# Substitutions in a minibinder against a Roadblock/LAMTOR2 domain-containing protein

The target was a Roadblock/LAMTOR2 domain-containing protein from Tenacibaculum.

Target sequence: MELKELLKETKSKAIFLLKNDGETIDFYPKKNVLGDLQDKIAVFKATIFNMSNHFFSNYFNTDLKEIILKSNNENILIIKHNEYILCFLSDKSINVGLLEHLLKKEFNQ

Starting binder sequence: SKSMEEIIREIVQHLLSFLIGDLKNKAKNARKDKPGIKEGILEILDFVEKNLPKYLDEENKERIKKLREKLAKV

Folding the sequences together gives this model.
């Protein structure tokens, strides 16, 4: 999977590939300075996803697919992809249907 | 029959118990060269203790105490 291509297609500002334990495995653009703030935010993102997924699993007997956080200026999409969590940062709404298509295309090809 | 308040308390206590376990698992990755991981965990614990103290039973208070002690050694 190529984060550069996903960034271009989704018109996102940044993409982070996370494990459920909050470890950042990869990110794009590579100009981003990884540091204490990014690690802290990754812990928050993974925790929000894990709590939300537990709520769905426990009370609805289904797994969570994605979380969309919208504000006036910043949007965050957190989506489960296999054993990883993809996190997209954008100042625009992200088309989840397009993203799911792109992720399916990348792995089927 | 359970009141709305009792139902809410049970759900929040359950989710807090899960949260503490999830943070304990994340603490396994806390290390000196990445202090942001430890800081993120501690900020979440601070939030819980400040805003949701009435939903922490004695077991979970002890779990948080032990997790803070572990993180202090990182």
């Amino acid at each position: 999977m190529e984060l550069k291509e996903l960034l271009k297609e989704t018109k996102s500002k940044a993409i982070f590939l996370l494990k459920n334990d909050g470890e950042t495995i990869d990110f794009y653009p590579k100009k981003n300075v990884l540091g204490d703030l990014q690690d802290k935010i990754a812990v928050f993102k993974a925790t929000i996803f894990n709590m939300s997924n537990h709520f769905f699993s426990n009370y609805f007997n289904t797994d969570l697919k994605e979380i969309i956080l919208k504000s006036n200026n910043e949007n965050i999409l957190i989506i489960k992809h296999n054993e990883y969590i993809l996190c997209f940062l954008s100042d625009k709404s992200i088309n989840v249907g397009l993203l799911e298509h792109l992720l399916k295309k990348e792995f089927n090809q | 029959s359970k009141s709305m308040e009792e139902i809410i308390r049970e759900i929040v206590q359950h989710l807090l118990s899960f949260l503490i376990g999830d943070l304990k698992n994340k603490a396994k990755n806390a290390r000196k060269d990445k202090p942001g991981i430890k800081e993120g965990i501690l900020e979440i614990l601070d939030f819980v203790e400040k805003n949701l103290p009435k939903y922490l039973d004695e077991e979970n208070k002890e779990r948080i105490k032990k997790l803070r002690e572990k993180l202090a050694k990182v």

All structures and binding outcomes described here were computational predictions, and none was tested by experiment.

## 1. Binder positions 14, 18 and 37

Predicted binding by the His14Leu/Phe18Tyr/Ile37Gln variant trailed that of the starting design. On the binder's first helix, His14 had hydrogen-bonded to target His54 and Asn58, whereas leucine, having no polar group, only rested against target Asn58 and Tyr59. Tyr18 preserved the phenylalanine's contacts with target Asn50, Met51 and His54. On the second helix, Gln37 kept the isoleucine's contact with target Asp39 but lost Val43, and the salt bridge from binder Lys34 to target Asp39 disappeared. Any of these losses could have contributed. The starting design remained the incumbent.

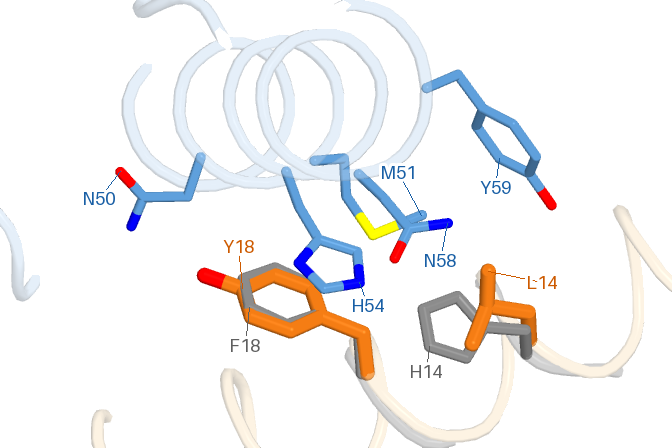
Phe18Tyr and His14Leu, with old side chains in gray, new ones in orange, and target Asn50, Met51, His54, Asn58 and Tyr59 in blue. Dashes in these pictures mark polar contacts in a single prediction; the description keeps to bonds found in a majority of the models.

## 2. Binder positions 26, 29 and 37

Relative to the incumbent, Lys26Met, Asn29Phe and Ile37Thr gave a binder of about equal predicted strength. In the first helix, Met26 gave up the lysine's hydrogen bond to the backbone of target Asn20 and its contact with Asp21, but retained target Ala46 and Thr47 and added Val43. Phe29 replaced a hydrogen bond to target Asp21 with packing, while Thr37 held target Val43 but not Asp39. Binder Lys34 again lost its salt bridge. New nonpolar contact may have offset the polar losses. The substitutions were not retained.

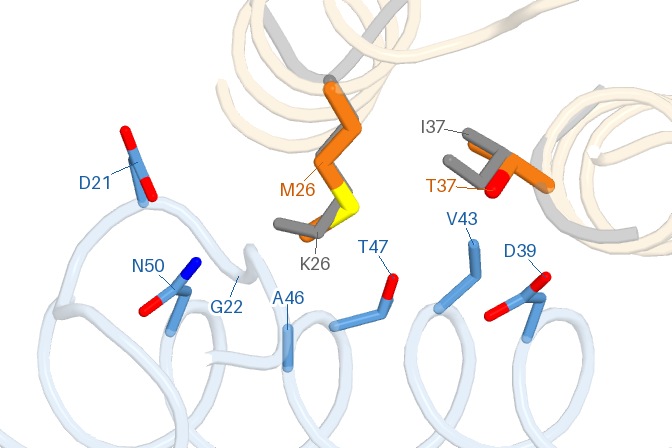
Lys26Met and Ile37Thr beside target Asp21, Asp39, Val43, Ala46 and Thr47.

## 3. Binder positions 26, 34 and 44

Under Lys26Gly, Lys34Tyr and Ile44Val, predicted affinity fell sharply. No reliable bound arrangement emerged, so only the former contacts could be interpreted. Glycine removed the side chain that had covered target Ala46 and Thr47, and may have weakened the helix. Tyrosine could not reproduce the loop lysine's salt bridge with target Asp39, and valine shortened a side chain that had lain against target Phe44 and Thr47. The incumbent stood.

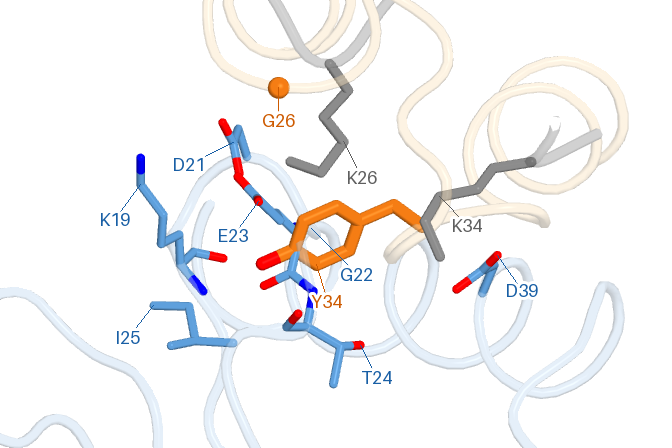
Lys26Gly and Lys34Tyr, with the variant superimposed on the earlier design's pose, near target Asp21, Glu23 and Asp39.

## 4. Binder positions 4 and 7

The prediction for Met4Arg with Ile7Lys placed the variant above the incumbent. Neither first-helix position touched the target consistently before or after, and binder Lys34 lost its salt bridge with target Asp39, so the contacts did not explain the gain. Both substitutions were carried forward in the new incumbent.

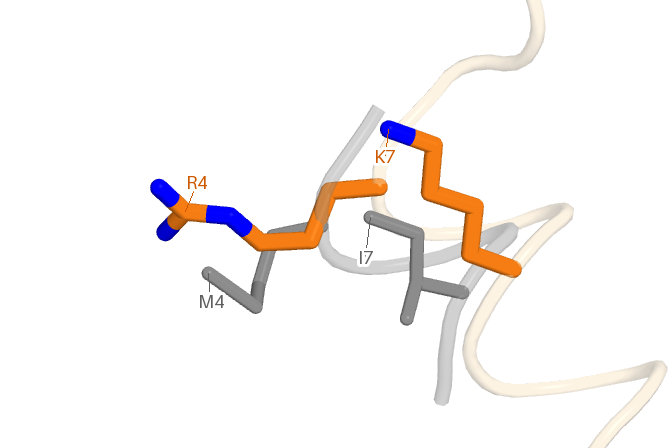
Met4Arg and Ile7Lys, with no target residue near enough to be drawn.

## 5. Binder positions 18, 19 and 22

Modelled binding by the Phe18Met/Leu19Met/Asp22Glu variant fell far short of the incumbent's, and the binder could not be placed with confidence. Binder Phe18 and Leu19 had both contacted target Met51, while Asp22 had hydrogen-bonded to target Asn50. Two flexible methionines and a longer acid plausibly disturbed this fit despite preserving its general chemistry. All three were discarded.

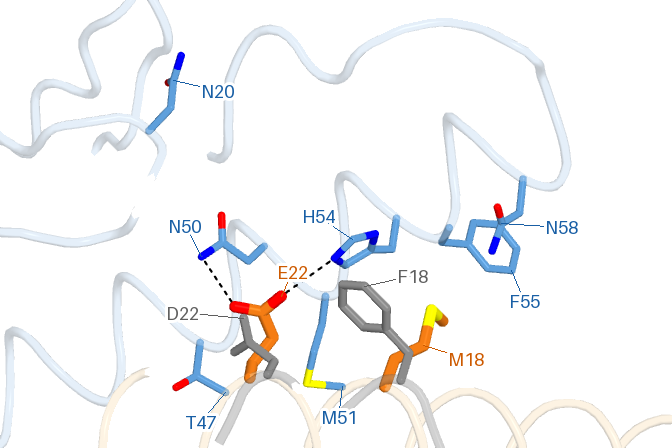
Phe18Met and Asp22Glu beside target Asn50, Met51 and His54.

## 6. Binder positions 26 and 40

Compared with the incumbent, Lys26Ile with Gly40Phe was predicted to make a much poorer binder. The complex was too uncertain to interpret. Binder Gly40, in the second helix, had only grazed target Lys40, Val43 and Phe44, and there may have been no room for a phenyl ring. The β-branched isoleucine also lacked the amine with which lysine could bond to the backbone of target Asn20. Neither was kept.

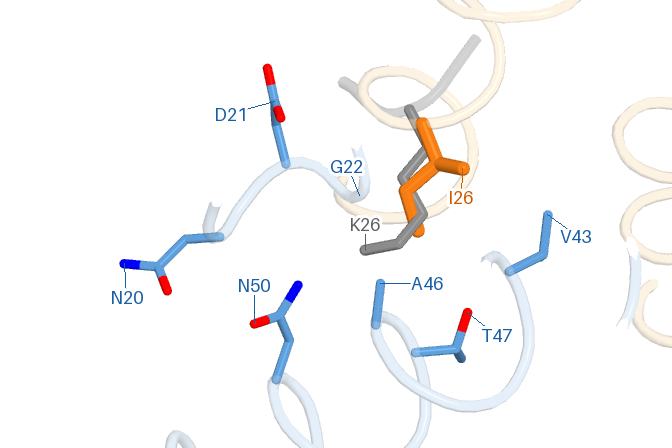
Lys26Ile among target Asn20, Asp21, Val43, Ala46 and Thr47.

## 7. Binder positions 34 and 37

With Lys34His and Ile37Lys, computed affinity moved downward. His34 made only marginal contact with target Asp39, against which the lysine had packed. Lys37 still met target Val43 and gained a hydrogen bond to the backbone of target Asp21, but binder Asn29 lost its own bond to that backbone. One polar contact thus appeared to displace another while the loop's hold loosened. The incumbent was unchanged.

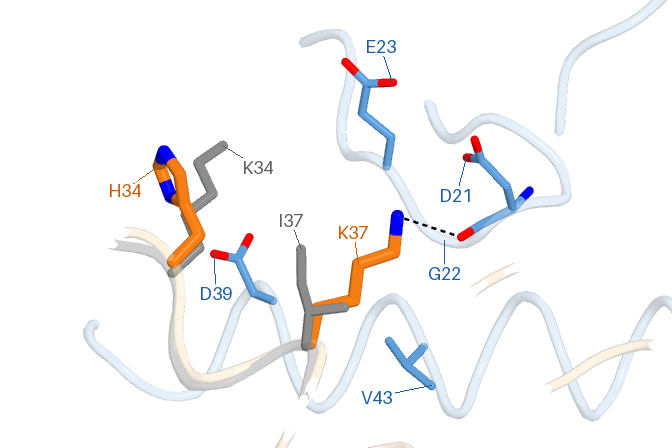
Ile37Lys and Lys34His near target Asp21, Asp39 and Val43.

## 8. Binder positions 14 and 22

Modelling of His14Tyr with Asp22Ser put the variant far below the incumbent, without a dependable binding geometry. Both substitutions altered hydrogen-bonding residues: binder His14 had engaged target His54, and Asp22 target Asn50. Tyrosine may have been too long and serine too short to preserve these bonds. The variant was dropped.

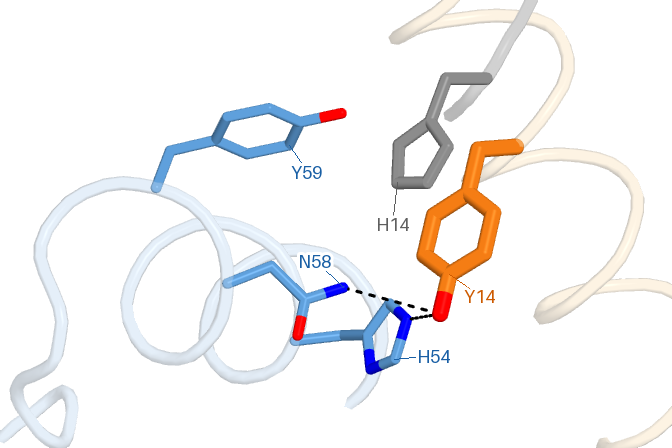
His14Tyr beside target His54, Asn58 and Tyr59.

## 9. Binder positions 36 and 37

Binding by the Gly36Glu/Ile37Ser variant was predicted to lag far behind the incumbent's, and its position on the target was unresolved. Binder Gly36 had lightly touched target Asp39 and Lys40, so glutamate may have introduced crowding or repulsion from the aspartate. Serine removed most of the hydrocarbon that had met target Val43. Neither substitution was adopted.

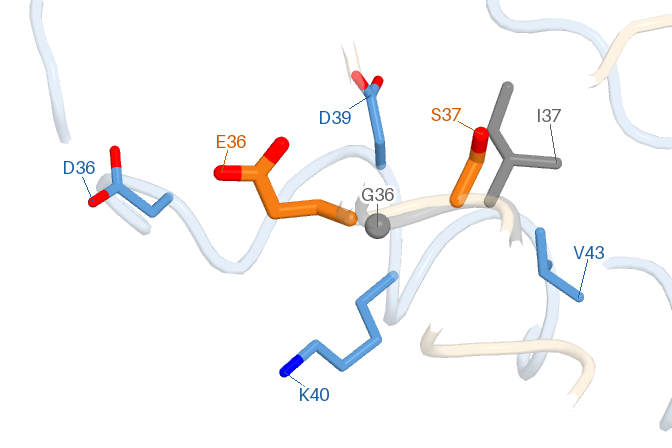
Gly36Glu and Ile37Ser near target Asp36, Asp39, Lys40 and Val43.

## 10. Binder positions 22 and 37

Relative to the incumbent, Asp22Asn with Ile37Lys yielded a far weaker predicted binder. Yet Asn22 still hydrogen-bonded to target Asn50, and Lys37 kept target Val43 while forming a salt bridge with target Asp21. Binder Lys26 gained a hydrogen bond to target Asn50, and binder Lys34 exchanged packing for a salt bridge at target Asp39. As in variant 7, binder Asn29 lost its bond to the target Asp21 backbone. The contacts did not account for so large a decline, and showed that added salt bridges need not mean improvement. The incumbent was retained.

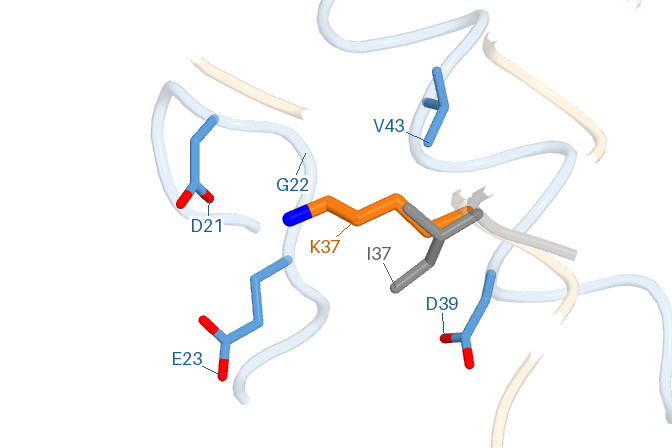
Ile37Lys beside target Asp21, Glu23, Asp39 and Val43.

## 11. Binder positions 1 and 26

Under Ser1His and Lys26Met, predicted affinity rose. Position 1 had no persistent target contact in either form. Met26 surrendered the hydrogen bond to the target Asn20 backbone, but kept target Asp21, Ala46 and Thr47 and added Val43. A flexible, uncharged chain plausibly suited this largely nonpolar patch, although its effect was not isolated and it had brought no net gain with different partners in variant 2. Both substitutions entered the incumbent.

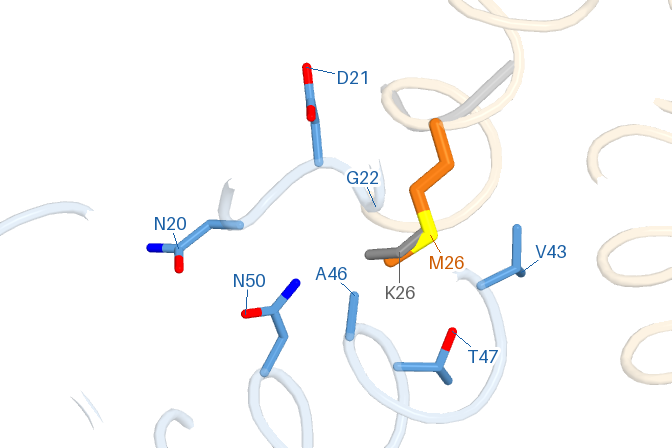
Lys26Met with target Asn20, Asp21, Val43, Ala46 and Thr47.

## 12. Binder positions 14, 19 and 22

Computation ranked the His14Leu/Leu19Thr/Asp22Thr variant far beneath the incumbent. Leu14 lost the hydrogen bond to target His54 and found no stable partner. Thr19 only brushed target Thr47 and Met51, and Thr22 scarcely reached target Asn50, no longer bonding to it. Binder Asn29 also lost its bond to the target Asp21 backbone, suggesting that much of the first helix had loosened its grip. The variant was rejected.

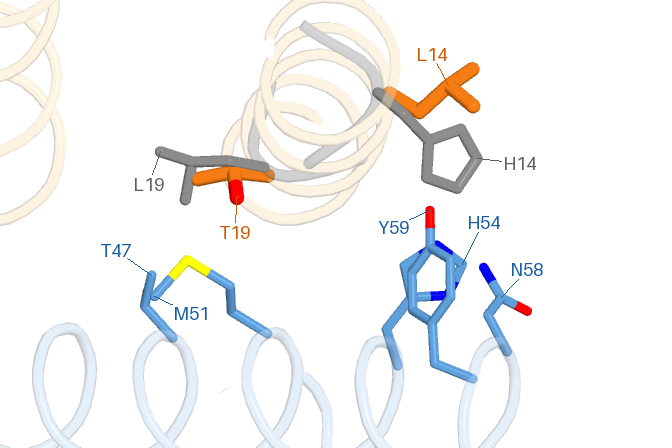
His14Leu and Leu19Thr near target Thr47, Met51, His54 and Asn58.

## 13. Binder positions 15, 19 and 36

Expected binding by the Leu15Val/Leu19His/Gly36Trp variant trailed the incumbent's by a wide margin, and no trustworthy complex was obtained. Binder Leu15 had rested on target Phe55, and Leu19 on target Met51. Shortening one leucine and making the other polar may have eroded this hydrophobic contact, while tryptophan may have crowded target Asp39 and Lys40. None was carried forward.

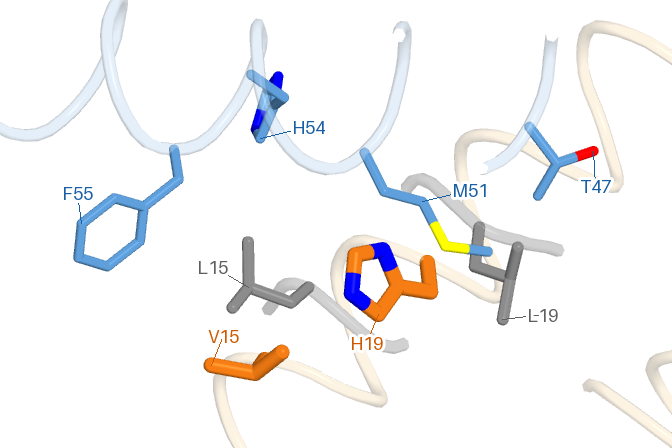
Leu15Val and Leu19His beside target Thr47, Met51, His54 and Phe55.

## 14. Binder positions 12 and 15

Val12Ile with Leu15Glu produced a binder predicted to be roughly equivalent to the incumbent. Position 12 remained without a steady target partner. Glu15 left target Phe55 to pack against and hydrogen-bond with target His54, which lost its bond to binder His14. This exchange of partners may explain the even result, and the incumbent stayed in place.

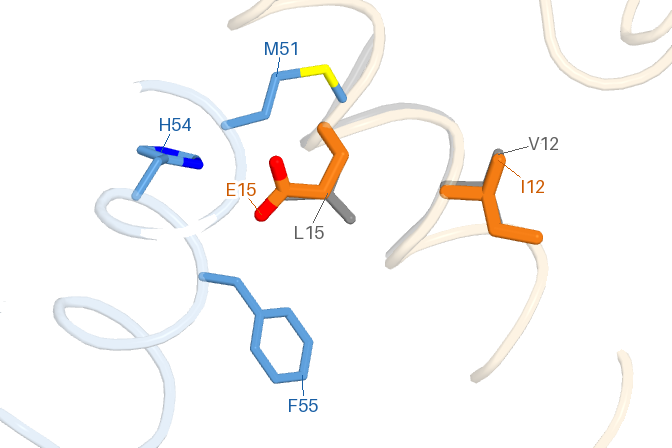
Leu15Glu and Val12Ile with target Met51, His54 and Phe55.

## 15. Binder positions 11 and 25

With Ile11Gly and Asn25His, modelled affinity declined. His25 made fuller contact with target Asp21 than asparagine had, but Gly11 lost the isoleucine's packing against target Tyr59, and binder Leu15 lost target Phe55. Losing both aromatic partners, perhaps compounded by glycine's low helix propensity, probably outweighed the added contact. The pair was discarded.

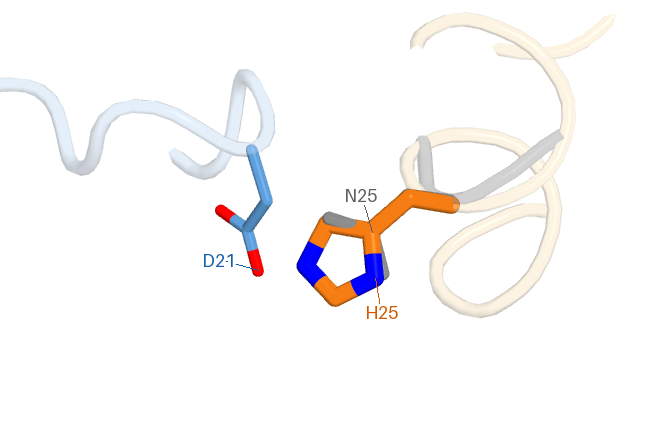
Asn25His beside target Asp21.

## 16. Binder positions 34, 36 and 43

The prediction for Lys34Met, Gly36Ile and Glu43Ala placed the variant far below the incumbent and left its binding mode uncertain. Binder Glu43 had formed a salt bridge with target Lys40 and packed against target Phe44, and alanine offered neither its charge nor its reach. Met34 removed a positive charge near target Asp39, while Ile36 again put bulk in place of glycine. The incumbent stood.

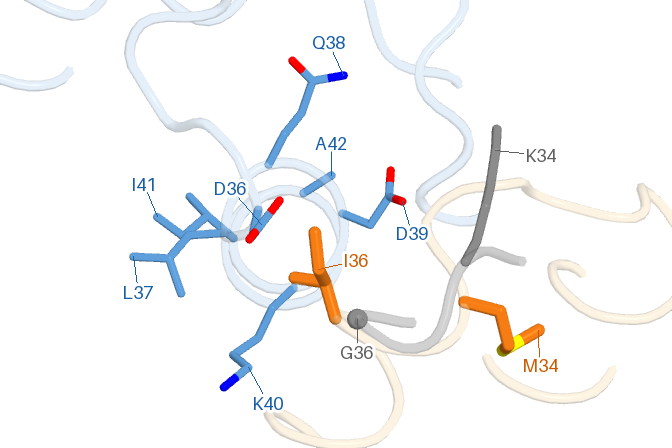
Gly36Ile and Lys34Met, with the variant overlaid on the earlier design's pose, near target Asp36, Asp39 and Lys40.

## 17. Binder positions 14, 57 and 68

Predicted binding by the His14Asn/Asp57Pro/Arg68Lys variant surpassed that of the incumbent. Histidine had packed against and bonded to target His54, whereas Asn14 hydrogen-bonded to both target His54 and Asn58. A compact amide, able to donate and accept, plausibly suited this polar pair. Binder positions 57, in a loop, and 68, in the third helix, had no steady target contacts before or after, though indirect contributions remained possible. All three substitutions were kept.

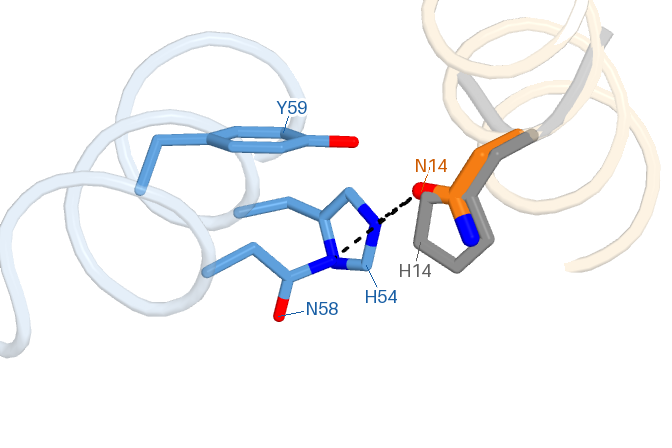
His14Asn beside target His54, Asn58 and Tyr59.

## The final design and the target's preferences

Variant 17 was the best design overall, with predicted binding far better than at the start. It carried Ser1His, Met4Arg, Ile7Lys, His14Asn, Lys26Met, Asp57Pro and Arg68Lys.

Final binder sequence: HKSREEKIREIVQNLLSFLIGDLKNMAKNARKDKPGIKEGILEILDFVEKNLPKYLPEENKERIKKLKEKLAKV

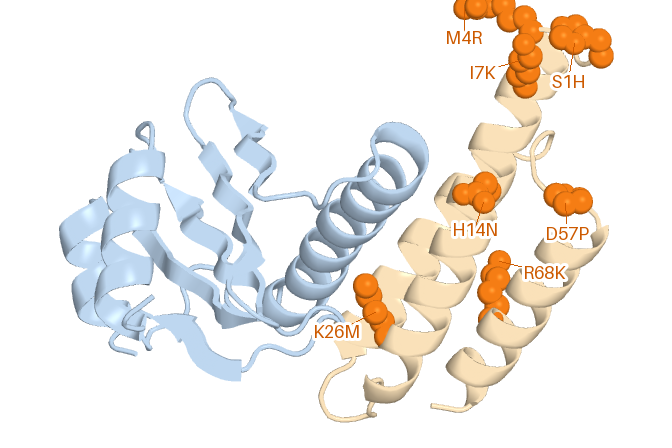
The final complex, with the target in pale blue, the binder in pale orange and side chains that differ from the start as orange spheres.

On the binder's first helix, the predictions favored substantial hydrophobic side chains: Ile11 against target Tyr59, Phe18 and Leu19 around target Met51, and Met26 across target Val43, Ala46 and Thr47. Binder Leu15 met target Phe55, although glutamate was tolerated there. Among these, compact hydrogen-bonding residues were preferred, with binder Asn14 engaging target His54 and Asn58, Asp22 engaging target Asn50, and Asn29 engaging target Asp21.

In the following loop and second helix, the favored design set binder Lys34 against target Asp39, Ile37 against target Val43, and Ile44 against target Phe44 and Thr47. The binder's acidic Glu39 and Glu43 both formed salt bridges with target Lys40.

The predictions disfavored every variant that replaced binder Phe18, Leu19 or Asp22, enlarged Gly36 or Gly40, or introduced lysine at 37, leucine or tyrosine at 14, or glycine at 11 or 26. Because substitutions always came in groups, these position-specific preferences remained inferences. Overall, the predictions favored preserving hydrophobic packing and well-placed hydrogen bonds while keeping the second helix small where it approached the target.